# Editing an antibody against a Fis-like protein from Xylella fastidiosa

A valine ends the chain of the target, the putative Fis-like DNA-binding protein of Xylella fastidiosa, placing a branched, hydrophobic side chain at its very C-terminus.

Target sequence: MNVVPSRPEVSRGSPKSPLREHVAQVVRRYLRDLDGCDANDLYNMVLREMEIPLLVEVLNHCEGNQSRAAALLGIHRATLRKKLKEYGLV

Starting antibody Fv: VH: EVQLVQSGAEVKKPGASVKVSCKASGYTFTGPTLHWVRQAPGQGLEWIGYIFTFSDYRTYARKFQGRVTMTADTSTSTVYMELSSLRSEDTAVYYCARFAYHGSSEKDYWGQGTLVTVSS VL: DVQVTQSPSSLSASVGDRVTITCRSSQSLSDDYGDVYLSWYLHKPGKAPQLLIYETSKRASGVPDRFSGSGSGTDFTLTISSLQPEDFATYYCQQTVVGVATFGQGTKVEIK

Modelled complex:
């Protein structure tokens, strides 16, 4: 296996920690450690934490095929294209 | 406007590590990935990897997996690239870059480059 | 892995010449709208690379009209309609797939 994930993977099969719990943990940590960072607002920060790995993993599964990825994600192709451009994934 | 300012030149011996920093300033930082690209003398541009600056999500080129680590410090808007087990062929100018944000941005932002020299 | 290959690796030209550089991708990765996200860069020693063209044919901000890009499928072209003294540099095509960037090997444009 030559792929090194950039963050911990959820194990295959049953997840050890539900996604909702991970999101809550990230939000609690951010709010606790808030020190005037000039980054994006909290909503966009959390959204990107979820969306970027979601889009990358689905696109890799689909071997870069955006139509297949959009169908699998359950979103319109135009929406996927916009998000990919926004994140610099294309 | 975003400006990317990199740390200064480094001279290293084979087998050592180097850690190059890239600080974003201008405070109109929008969250696309930050990339690292290098150019060795007489060679073309070579992509090393990217990191999303507000998470620990990152992807490295296969050639560098196992030797490169990218980290971000959001409180200082700084990204680091560490390359270990240096060899003479790692001598290069290392750039951080924010590639153009398609659809809403038509401008790249590049750091000034950091020369890393690996010599015996 | 996607590979991009440039041609020629170098060329000599005079000010005012029309210069054409080609880039071939090992596979077509068109989106559902038929676009291929291919970029062209200019790079001079001691300076950061400069984006010229993105999305195959769109000029980046501040790039003169003499630079144009075209292509489809796996074959792409950068054209400089009338070479200027500041255009002597190395040119790279670049493709991004799922965030992974791939640069061509470069085309050096030298003064004749």
């Amino acid at each position: 296996m030559n792929v090194v994930p950039s963050r911990p993977e959820v194990s295959r099969g049953s997840p050890k920690s539900p996604l909702r719990e991970h999101v809550a943990q990230v939000v609690r940590r951010y709010l606790r450690d808030l020190d005037g960072c000039d980054a994006n607002d909290l909503y966009n920060m959390v959204l990107r934490e979820m969306e970027i790995p979601l889009l990358v993993e689905v696109l890799n599964h689909c071997e870069g095929n955006q139509s297949r990825a959009a169908a699998l994600l359950g979103i319109h192709r135009a929406t996927l294209r916009k998000k990919l451009k926004e994140y610099g994934l294309v | 406007e975003v400006q990317l300012v990199q740390s200064g030149a480094e001279v290293k011996k084979p087998g050592a590590s180097v850690k190059v920093s890239c600080k974003a300033s201008g405070y109109t930082f929008t969250g696309p990935t930050l990339h690292w690209v290098r150019q060795a003398p007489g060679q073309g541009l070579e992509w090393i990897g990217y990191i999303f600056t507000f998470s620990d999500y990152r992807t490295y080129a296969r050639k560098f997996q196992g030797r490169v680590t990218m980290t971000a410090d959001t409180s200082t808007s700084t990204v680091y690239m560490e390359l270990s087990s240096l060899r003479s062929e790692d001598t290069a100018v290392y750039y951080c870059a924010r590639f153009a944000y398609h659809g809403s941005s038509e401008k790249d932002y590049w750091g000034q480059g950091t020369l890393v020299t690996v010599s015996s | 892995d996607v590979q991009v290959t440039q041609s020629p690796s170098s060329l000599s030209a005079s000010v005012g010449d029309r210069v054409t550089i080609t880039c071939r991708s090992s596979q077509s990765l068109s989106d559902d709208y038929g676009d291929v996200y291919l970029s062209w860069y200019l790079h001079k020693p001691g300076k950061a690379p400069q984006l010229l063209i993105y999305e195959t044919s769109k000029r980046a901000s501040g790039v003169p009209d003499r630079f144009s890009g075209s292509g489809s499928g796996t074959d792409f072209t950068l054209t400089i309609s009338s070479l200027q003294p500041e255009d002597f540099a190395t040119y790279y095509c670049q493709q991004t797939v799922v965030g992974v960037a791939t640069f061509g090997q470069g085309t050096k444009v030298e003064i004749k």

Every structure and every effect on binding described here came from computation rather than experiment. Residues are numbered sequentially along each chain. Each design was built on the best one so far, the current lead, which at first was the starting antibody.

## Heavy-chain Y57→S

Heavy-chain Y57→S, in CDR-H2, was predicted to impair binding and was dropped. The edit exchanged a broad aromatic ring for a small polar group. Neither antibody could be placed reliably on the target, so contacts could not explain the result.

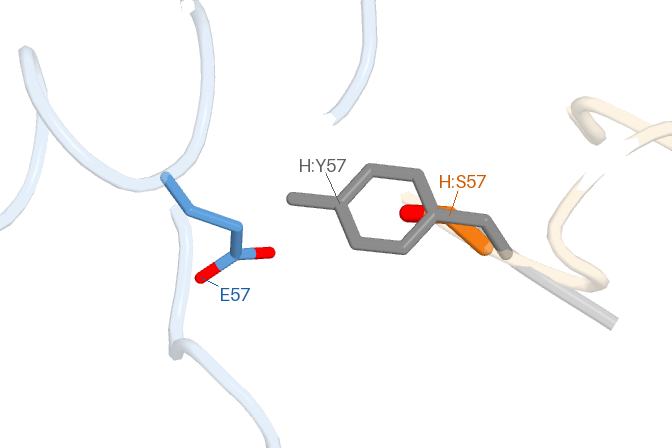
Heavy-chain Y57→S near target E57, with the old binder overlaid on the new pose, the old side chain gray, the new one orange and the target blue. Each close-up shows one of several predicted models, with close polar atoms joined by dashes; only those that persist from model to model count as bonds in the text.

## Heavy-chain Y57→V and Y101→H, light-chain T96→A

With heavy-chain Y57→V and Y101→H and light-chain T96→A, predicted affinity fell. All three side chains shrank, but the binding geometry remained uncertain and no single edit could be blamed. The starting antibody remained the current lead.

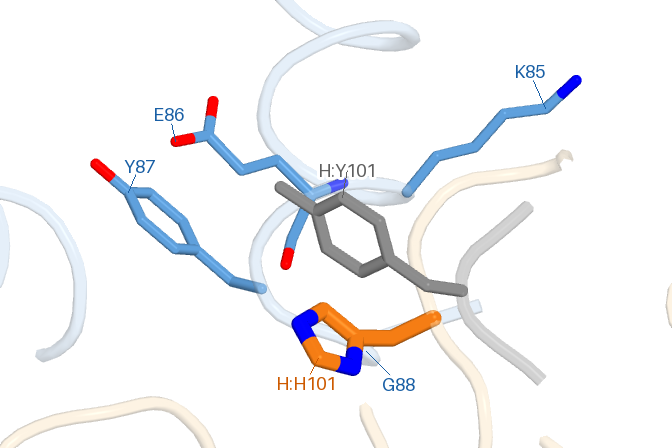
Heavy-chain Y101→H beside target K85, E86, Y87 and G88.

## Heavy-chain G31→S and T33→P, light-chain V97→Y

Heavy-chain G31→S and T33→P with light-chain V97→Y outperformed the current lead in silico. A credible pose emerged, in which light-chain Y97, in CDR-L3, lay against target G64 and hydrogen-bonded to its backbone. Glycine's lack of a side chain lets a ring approach closely. Heavy-chain P33 grazed target Y87 and G88, while heavy-chain S31 made no lasting contact. The edits could not be credited separately, and all were kept.

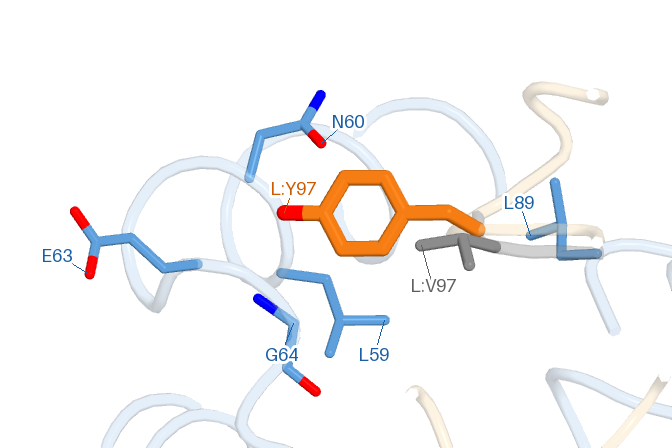
Light-chain V97→Y among target L59, N60, E63, G64 and L89.

## Heavy-chain H102→D, light-chain Y37→I and V98→Y

Heavy-chain H102→D with light-chain Y37→I and V98→Y was predicted to impair binding and was discarded. Heavy-chain H102 had rested on target K85, light-chain Y37 on target K85 and V90, and light-chain V98 on target V56 and L59. Afterwards no reliable pose remained, so lost packing could not be told apart from crowding.

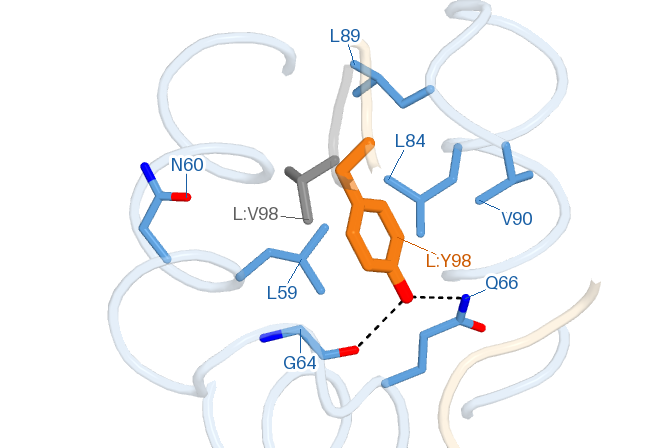
Light-chain V98→Y near target L59, Q66, L84, L89 and V90.

## Light-chain Y37→W, Y97→H and V98→F

Light-chain Y37→W, Y97→H and V98→F left predicted affinity about level and were not kept. The phenylalanine reached across target L59, G64, Q66, L84 and V90, but the histidine lost the hydrogen bond to target G64. The tryptophan held target V90 while releasing K85. Gains and losses may have cancelled.

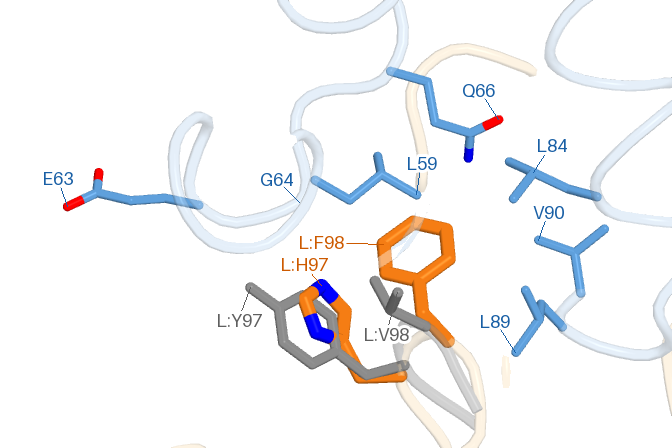
Light-chain V98→F and Y97→H near target L59, E63, G64, Q66 and V90.

## Heavy-chain S31→I and F54→M, light-chain G99→M

Heavy-chain S31→I and F54→M with light-chain G99→M roughly matched the current lead in silico and were set aside. Heavy-chain I31 found target Y87, while heavy-chain M54 only brushed target M45 and E49, where phenylalanine had packed. Light-chain M99 traded glycine's backbone hydrogen bond with target L89 for packing against G88 and L89.

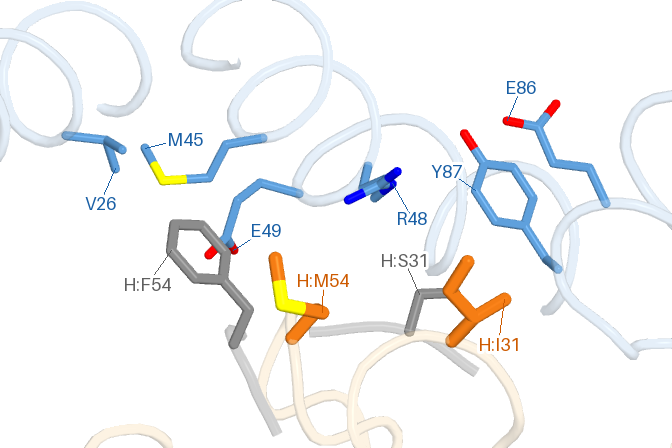
Heavy-chain F54→M and S31→I near target M45, R48, E49 and Y87.

## Heavy-chain A100→V

Predicted affinity hardly moved with heavy-chain A100→V, which was not retained. Neither side chain at this CDR-H3 position engaged the target steadily. Elsewhere, added heavy-chain packing may have offset a lost salt bridge between light-chain D35 and target K85.

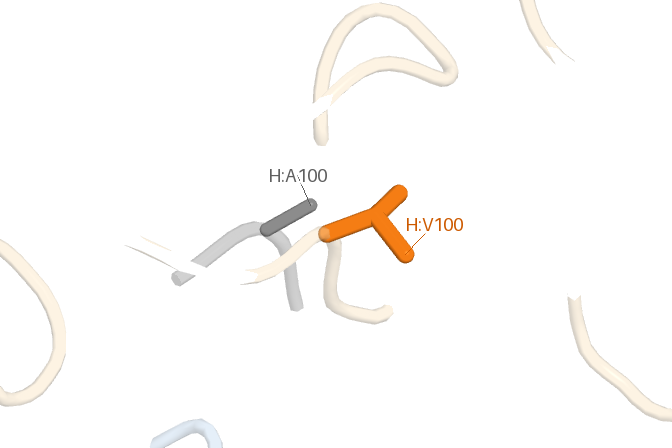
Heavy-chain A100→V, with no target residue close enough to draw.

## Light-chain Y33→D and K58→N

Light-chain Y33→D and K58→N were predicted to leave binding much the same, and the current lead stood. The CDR-L1 tyrosine had lain against target A78 and R81, whereas aspartate kept only R81 and formed a salt bridge with it. Charge pairing may have compensated for the missing ring, although heavy-chain contacts also shifted. Light-chain position 58 stayed off the interface.

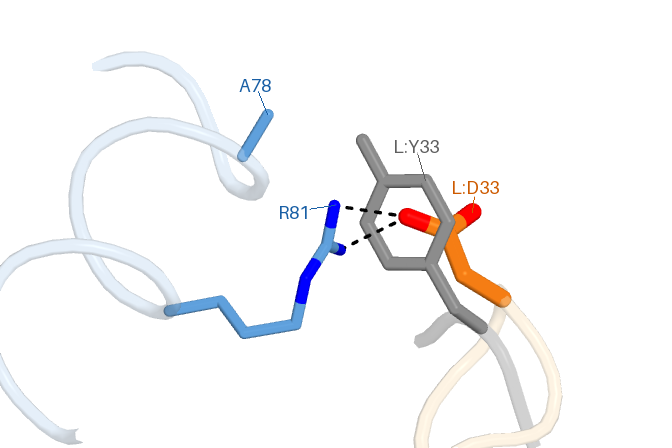
Light-chain Y33→D beside target A78 and R81.

## Heavy-chain F52→A, light-chain V98→I and G99→L

Heavy-chain F52→A with light-chain V98→I and G99→L underperformed in silico and was dropped. Heavy-chain F52 had covered hydrophobic target I52 and L89, light-chain V98 had met target V56 and L59, and light-chain G99 had bonded to the backbone of target L89. The new pose was uncertain. Removing the ring or crowding CDR-L3 could each have contributed.

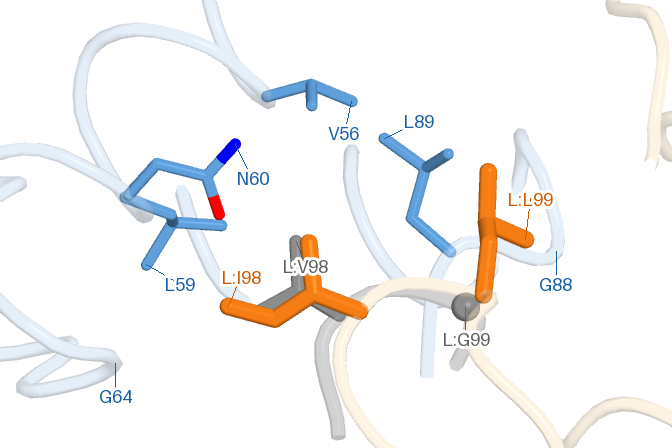
Light-chain V98→I and G99→L near target V56, L59, G88 and L89.

## Light-chain T96→Y

Light-chain T96→Y was predicted to improve binding, and this design became the current lead. Threonine had scarcely reached target L89 and V90. Tyrosine packed against both and hydrogen-bonded to the backbone of target G88, its ring and hydroxyl apparently suiting a hydrophobic tail with accessible backbone. Light-chain Y37 and Y97 also gained hydrogen bonds to target Q66, although light-chain D31 lost its salt bridge to target R81.

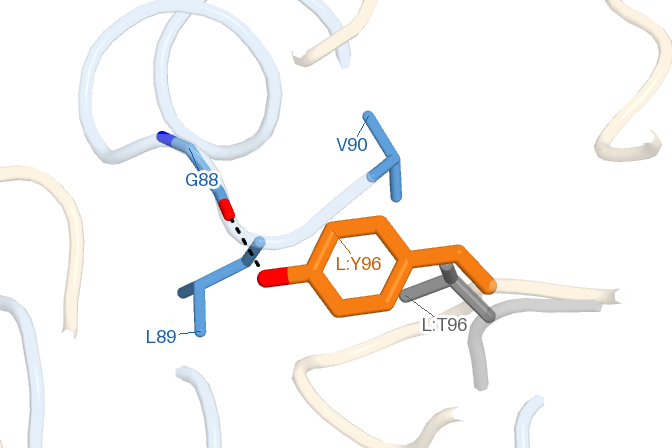
Light-chain T96→Y beside target G88, L89 and V90.

## Heavy-chain S31→W, light-chain D32→W

With heavy-chain S31→W and light-chain D32→W, predicted affinity rose, and both were carried forward. Light-chain D32 had formed a salt bridge with target R77. Tryptophan instead spread over target Q66, R77, A78 and R81 and hydrogen-bonded to Q66. Arginine offers a ring ample surface despite its charge. Heavy-chain W31 had no stable contact, making the light-chain edit the likelier cause, though it was not isolated.

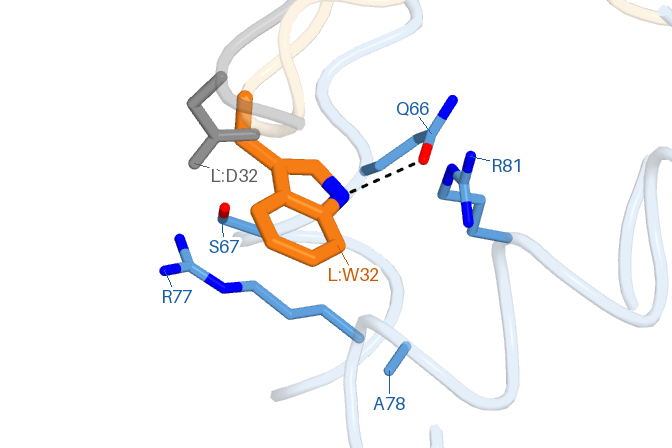
Light-chain D32→W among target Q66, S67, R77, A78 and R81.

## Light-chain Y33→D

Light-chain Y33→D, now made alone, underperformed in silico and was rejected. Tyrosine had leaned on target R81, whereas aspartate gained a salt bridge to target R77 and a hydrogen bond to S67. However, light-chain D31 and W32 lost their hydrogen bonds to target Q66. An edit tolerated in an earlier combination may have become costly by disturbing its new neighbour.

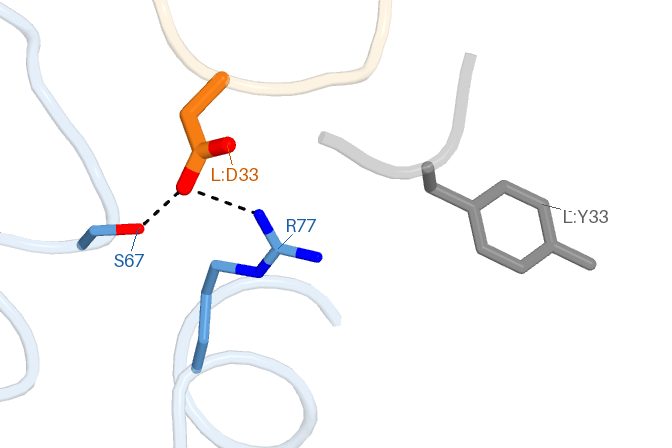
Light-chain Y33→D near target S67 and R77, with the old binder overlaid on the new pose.

## Heavy-chain F29→S, light-chain Y96→M

Heavy-chain F29→S and light-chain Y96→M were predicted to impair binding, and neither was kept. Methionine retained target V90 but lost tyrosine's packing on G88 and L89 and its hydrogen bond to G88. Heavy-chain position 29 had no persistent contact in either form, so poorer coverage of the target's tail was the more plausible cause.

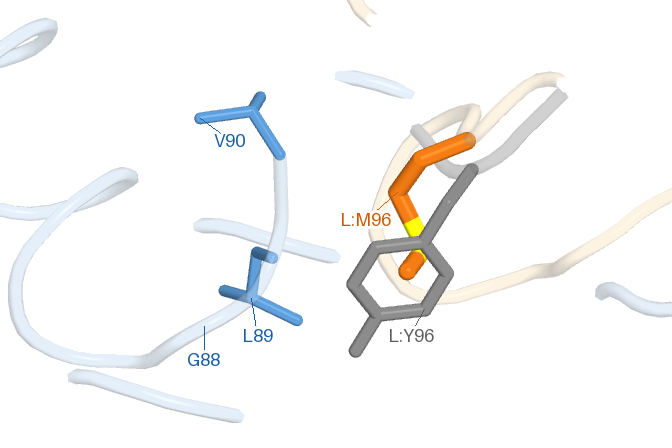
Light-chain Y96→M beside target G88, L89 and V90.

## Heavy-chain L34→M and A100→V, light-chain A101→S

With heavy-chain L34→M and A100→V and light-chain A101→S, predicted affinity fell slightly, leaving the current lead in place. Only heavy-chain position 100 even grazed the target, at V90, both before and after. The effect may have been indirect, since light-chain D31 and Y37 lost hydrogen bonds to target Q66.

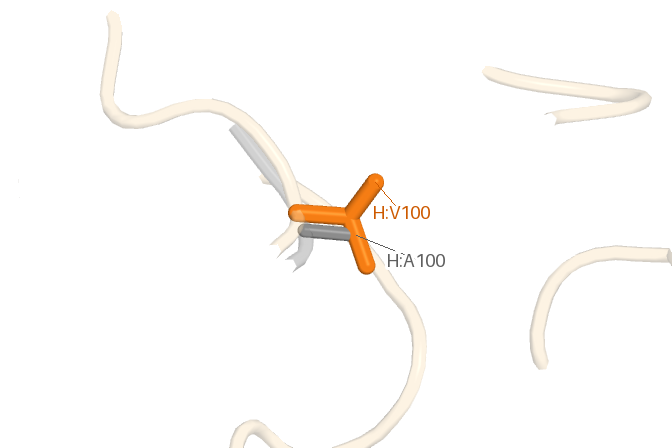
Heavy-chain A100→V, with no target residue near enough to show.

## Heavy-chain Y57→L, light-chain W32→L

Heavy-chain Y57→L with light-chain W32→L underperformed by a wide margin in silico and was discarded. The tyrosine had spanned target I52, P53 and V56 and hydrogen-bonded to E57, while its replacement held only I52. The light-chain leucine merely skimmed target S67 and R77, losing tryptophan's broad packing and its bond to Q66. Leucine probably lacked the reach and polar groups needed, though each edit's share was unknown.

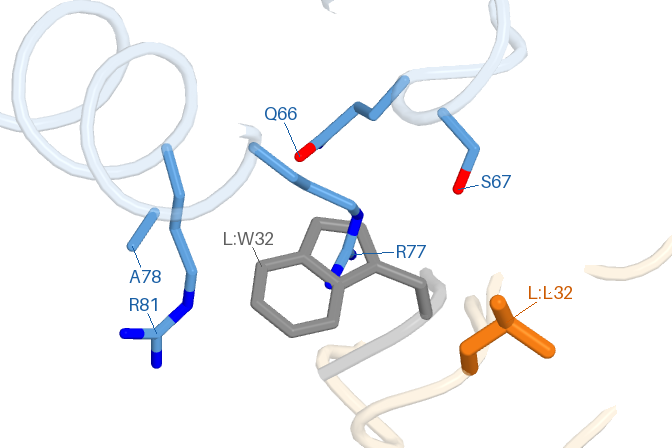
Light-chain W32→L among target Q66, S67, R77, A78 and R81.

## Heavy-chain T30→W, light-chain D35→Y

Heavy-chain T30→W and light-chain D35→Y were predicted to impair binding and were not adopted. Tryptophan packed against target M45 and R48, where threonine had only brushed R48. Tyrosine replaced aspartate's salt bridges to target R81 and K85 with packing and hydrogen bonds. The added surface may not have repaid the loss of a negative charge beside these basic residues.

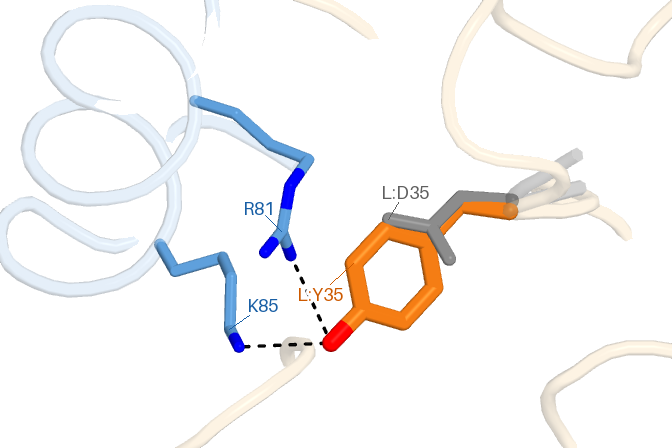
Light-chain D35→Y beside target R81 and K85.

## Light-chain Y37→S

After light-chain Y37→S, predicted affinity fell, so tyrosine stayed. Serine hydrogen-bonded to the backbone of target V90 but gave up tyrosine's packing on V90 and its hydrogen bond to Q66. It was probably too short to bridge these two target loops.

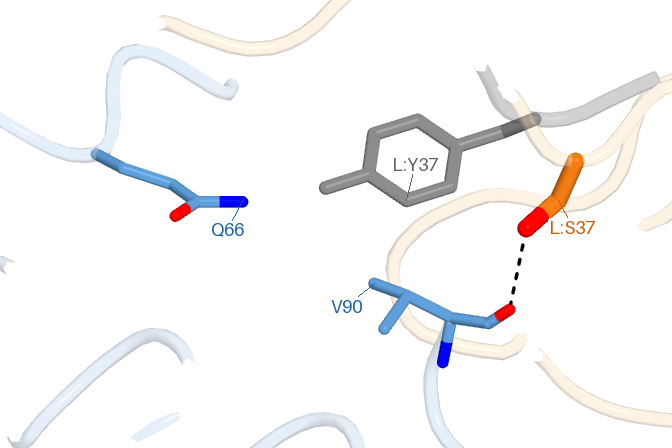
Light-chain Y37→S near target Q66 and V90.

## Heavy-chain P32→L

Heavy-chain P32→L, in CDR-H1, was predicted to improve binding slightly and joined the current lead. Proline had only skirted target Y87 and G88, whereas the longer leucine settled against Y87, a plausible hydrophobic gain. Elsewhere, heavy-chain W31 reached target R48, heavy-chain Y101 reached target K85, and heavy-chain H102 regained a backbone hydrogen bond with target V90.

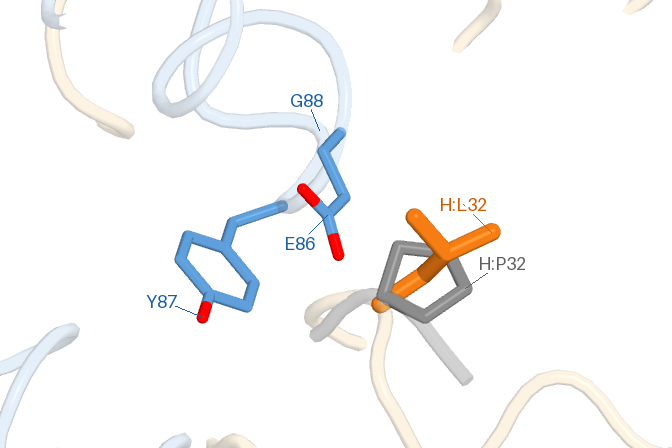
Heavy-chain P32→L beside target E86, Y87 and G88.

## Light-chain Y33→W

Light-chain Y33→W left predicted affinity essentially unchanged and was not kept. Both rings rested on target R81, and the larger one found no further partner. Heavy-chain contacts rearranged without evident benefit.

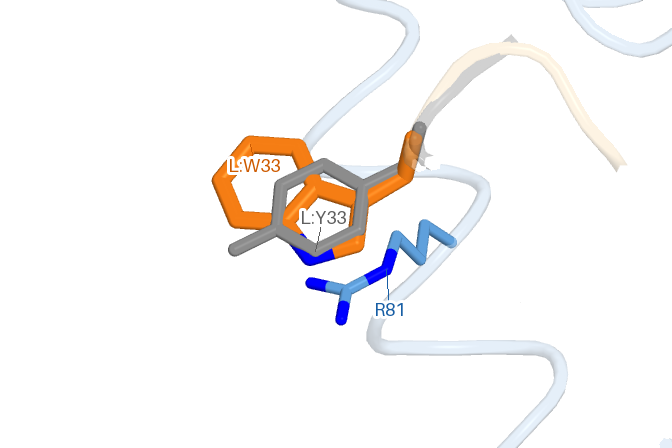
Light-chain Y33→W beside target R81.

## What the target wants from a binder

The best design overall carried heavy-chain G31→W, P32→L and T33→P with light-chain D32→W, T96→Y and V97→Y. It far outperformed the starting antibody in silico, although confidence in its modelled interface was only moderate.

Final sequence: VH: EVQLVQSGAEVKKPGASVKVSCKASGYTFTWLPLHWVRQAPGQGLEWIGYIFTFSDYRTYARKFQGRVTMTADTSTSTVYMELSSLRSEDTAVYYCARFAYHGSSEKDYWGQGTLVTVSS VL: DVQVTQSPSSLSASVGDRVTITCRSSQSLSDWYGDVYLSWYLHKPGKAPQLLIYETSKRASGVPDRFSGSGSGTDFTLTISSLQPEDFATYYCQQYYVGVATFGQGTKVEIK

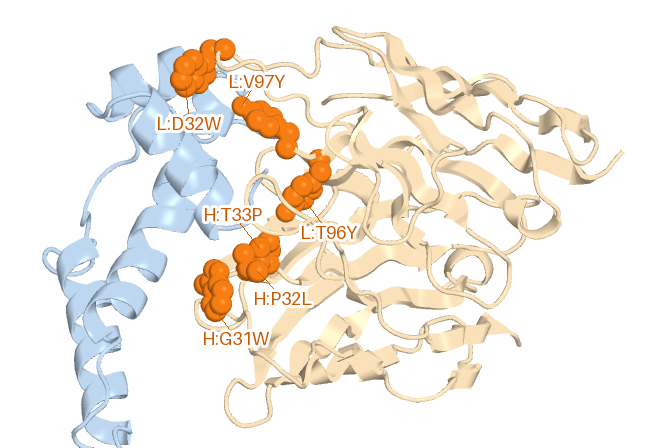
The final complex, with the target pale blue, the binder pale orange and side chains that differ from the start as orange spheres.

The predictions favored aromatic side chains that could both pack and hydrogen-bond. Tyrosines at light-chain 37, 96 and 97 engaged the target's G88–V90 tail and its G64–Q66 region, while tryptophan at light-chain 32 covered target Q66, R77, A78 and R81. Tyrosine at heavy-chain 57 did similar work along the target helix from I52 to E57.

Around these, the models favored hydrophobic heavy-chain L32 and F52 against target Y87, a ring at light-chain 33, and an acid at light-chain 35 facing target R81 and K85. Light-chain V98 and G99 and heavy-chain H102 supplied backbone hydrogen bonds to the tail. Single edits supported the choices at light-chain 33, 37 and 96 and heavy-chain 32 and 57, while the others rested on combined edits and contacts.

The predictions argued against shrinking the contacting aromatics, neutralizing light-chain D35 or disturbing the hydrogen bonds around target Q66. Designs with extra bulk at light-chain 98 or 99 or heavy-chain 100 brought no predicted gain.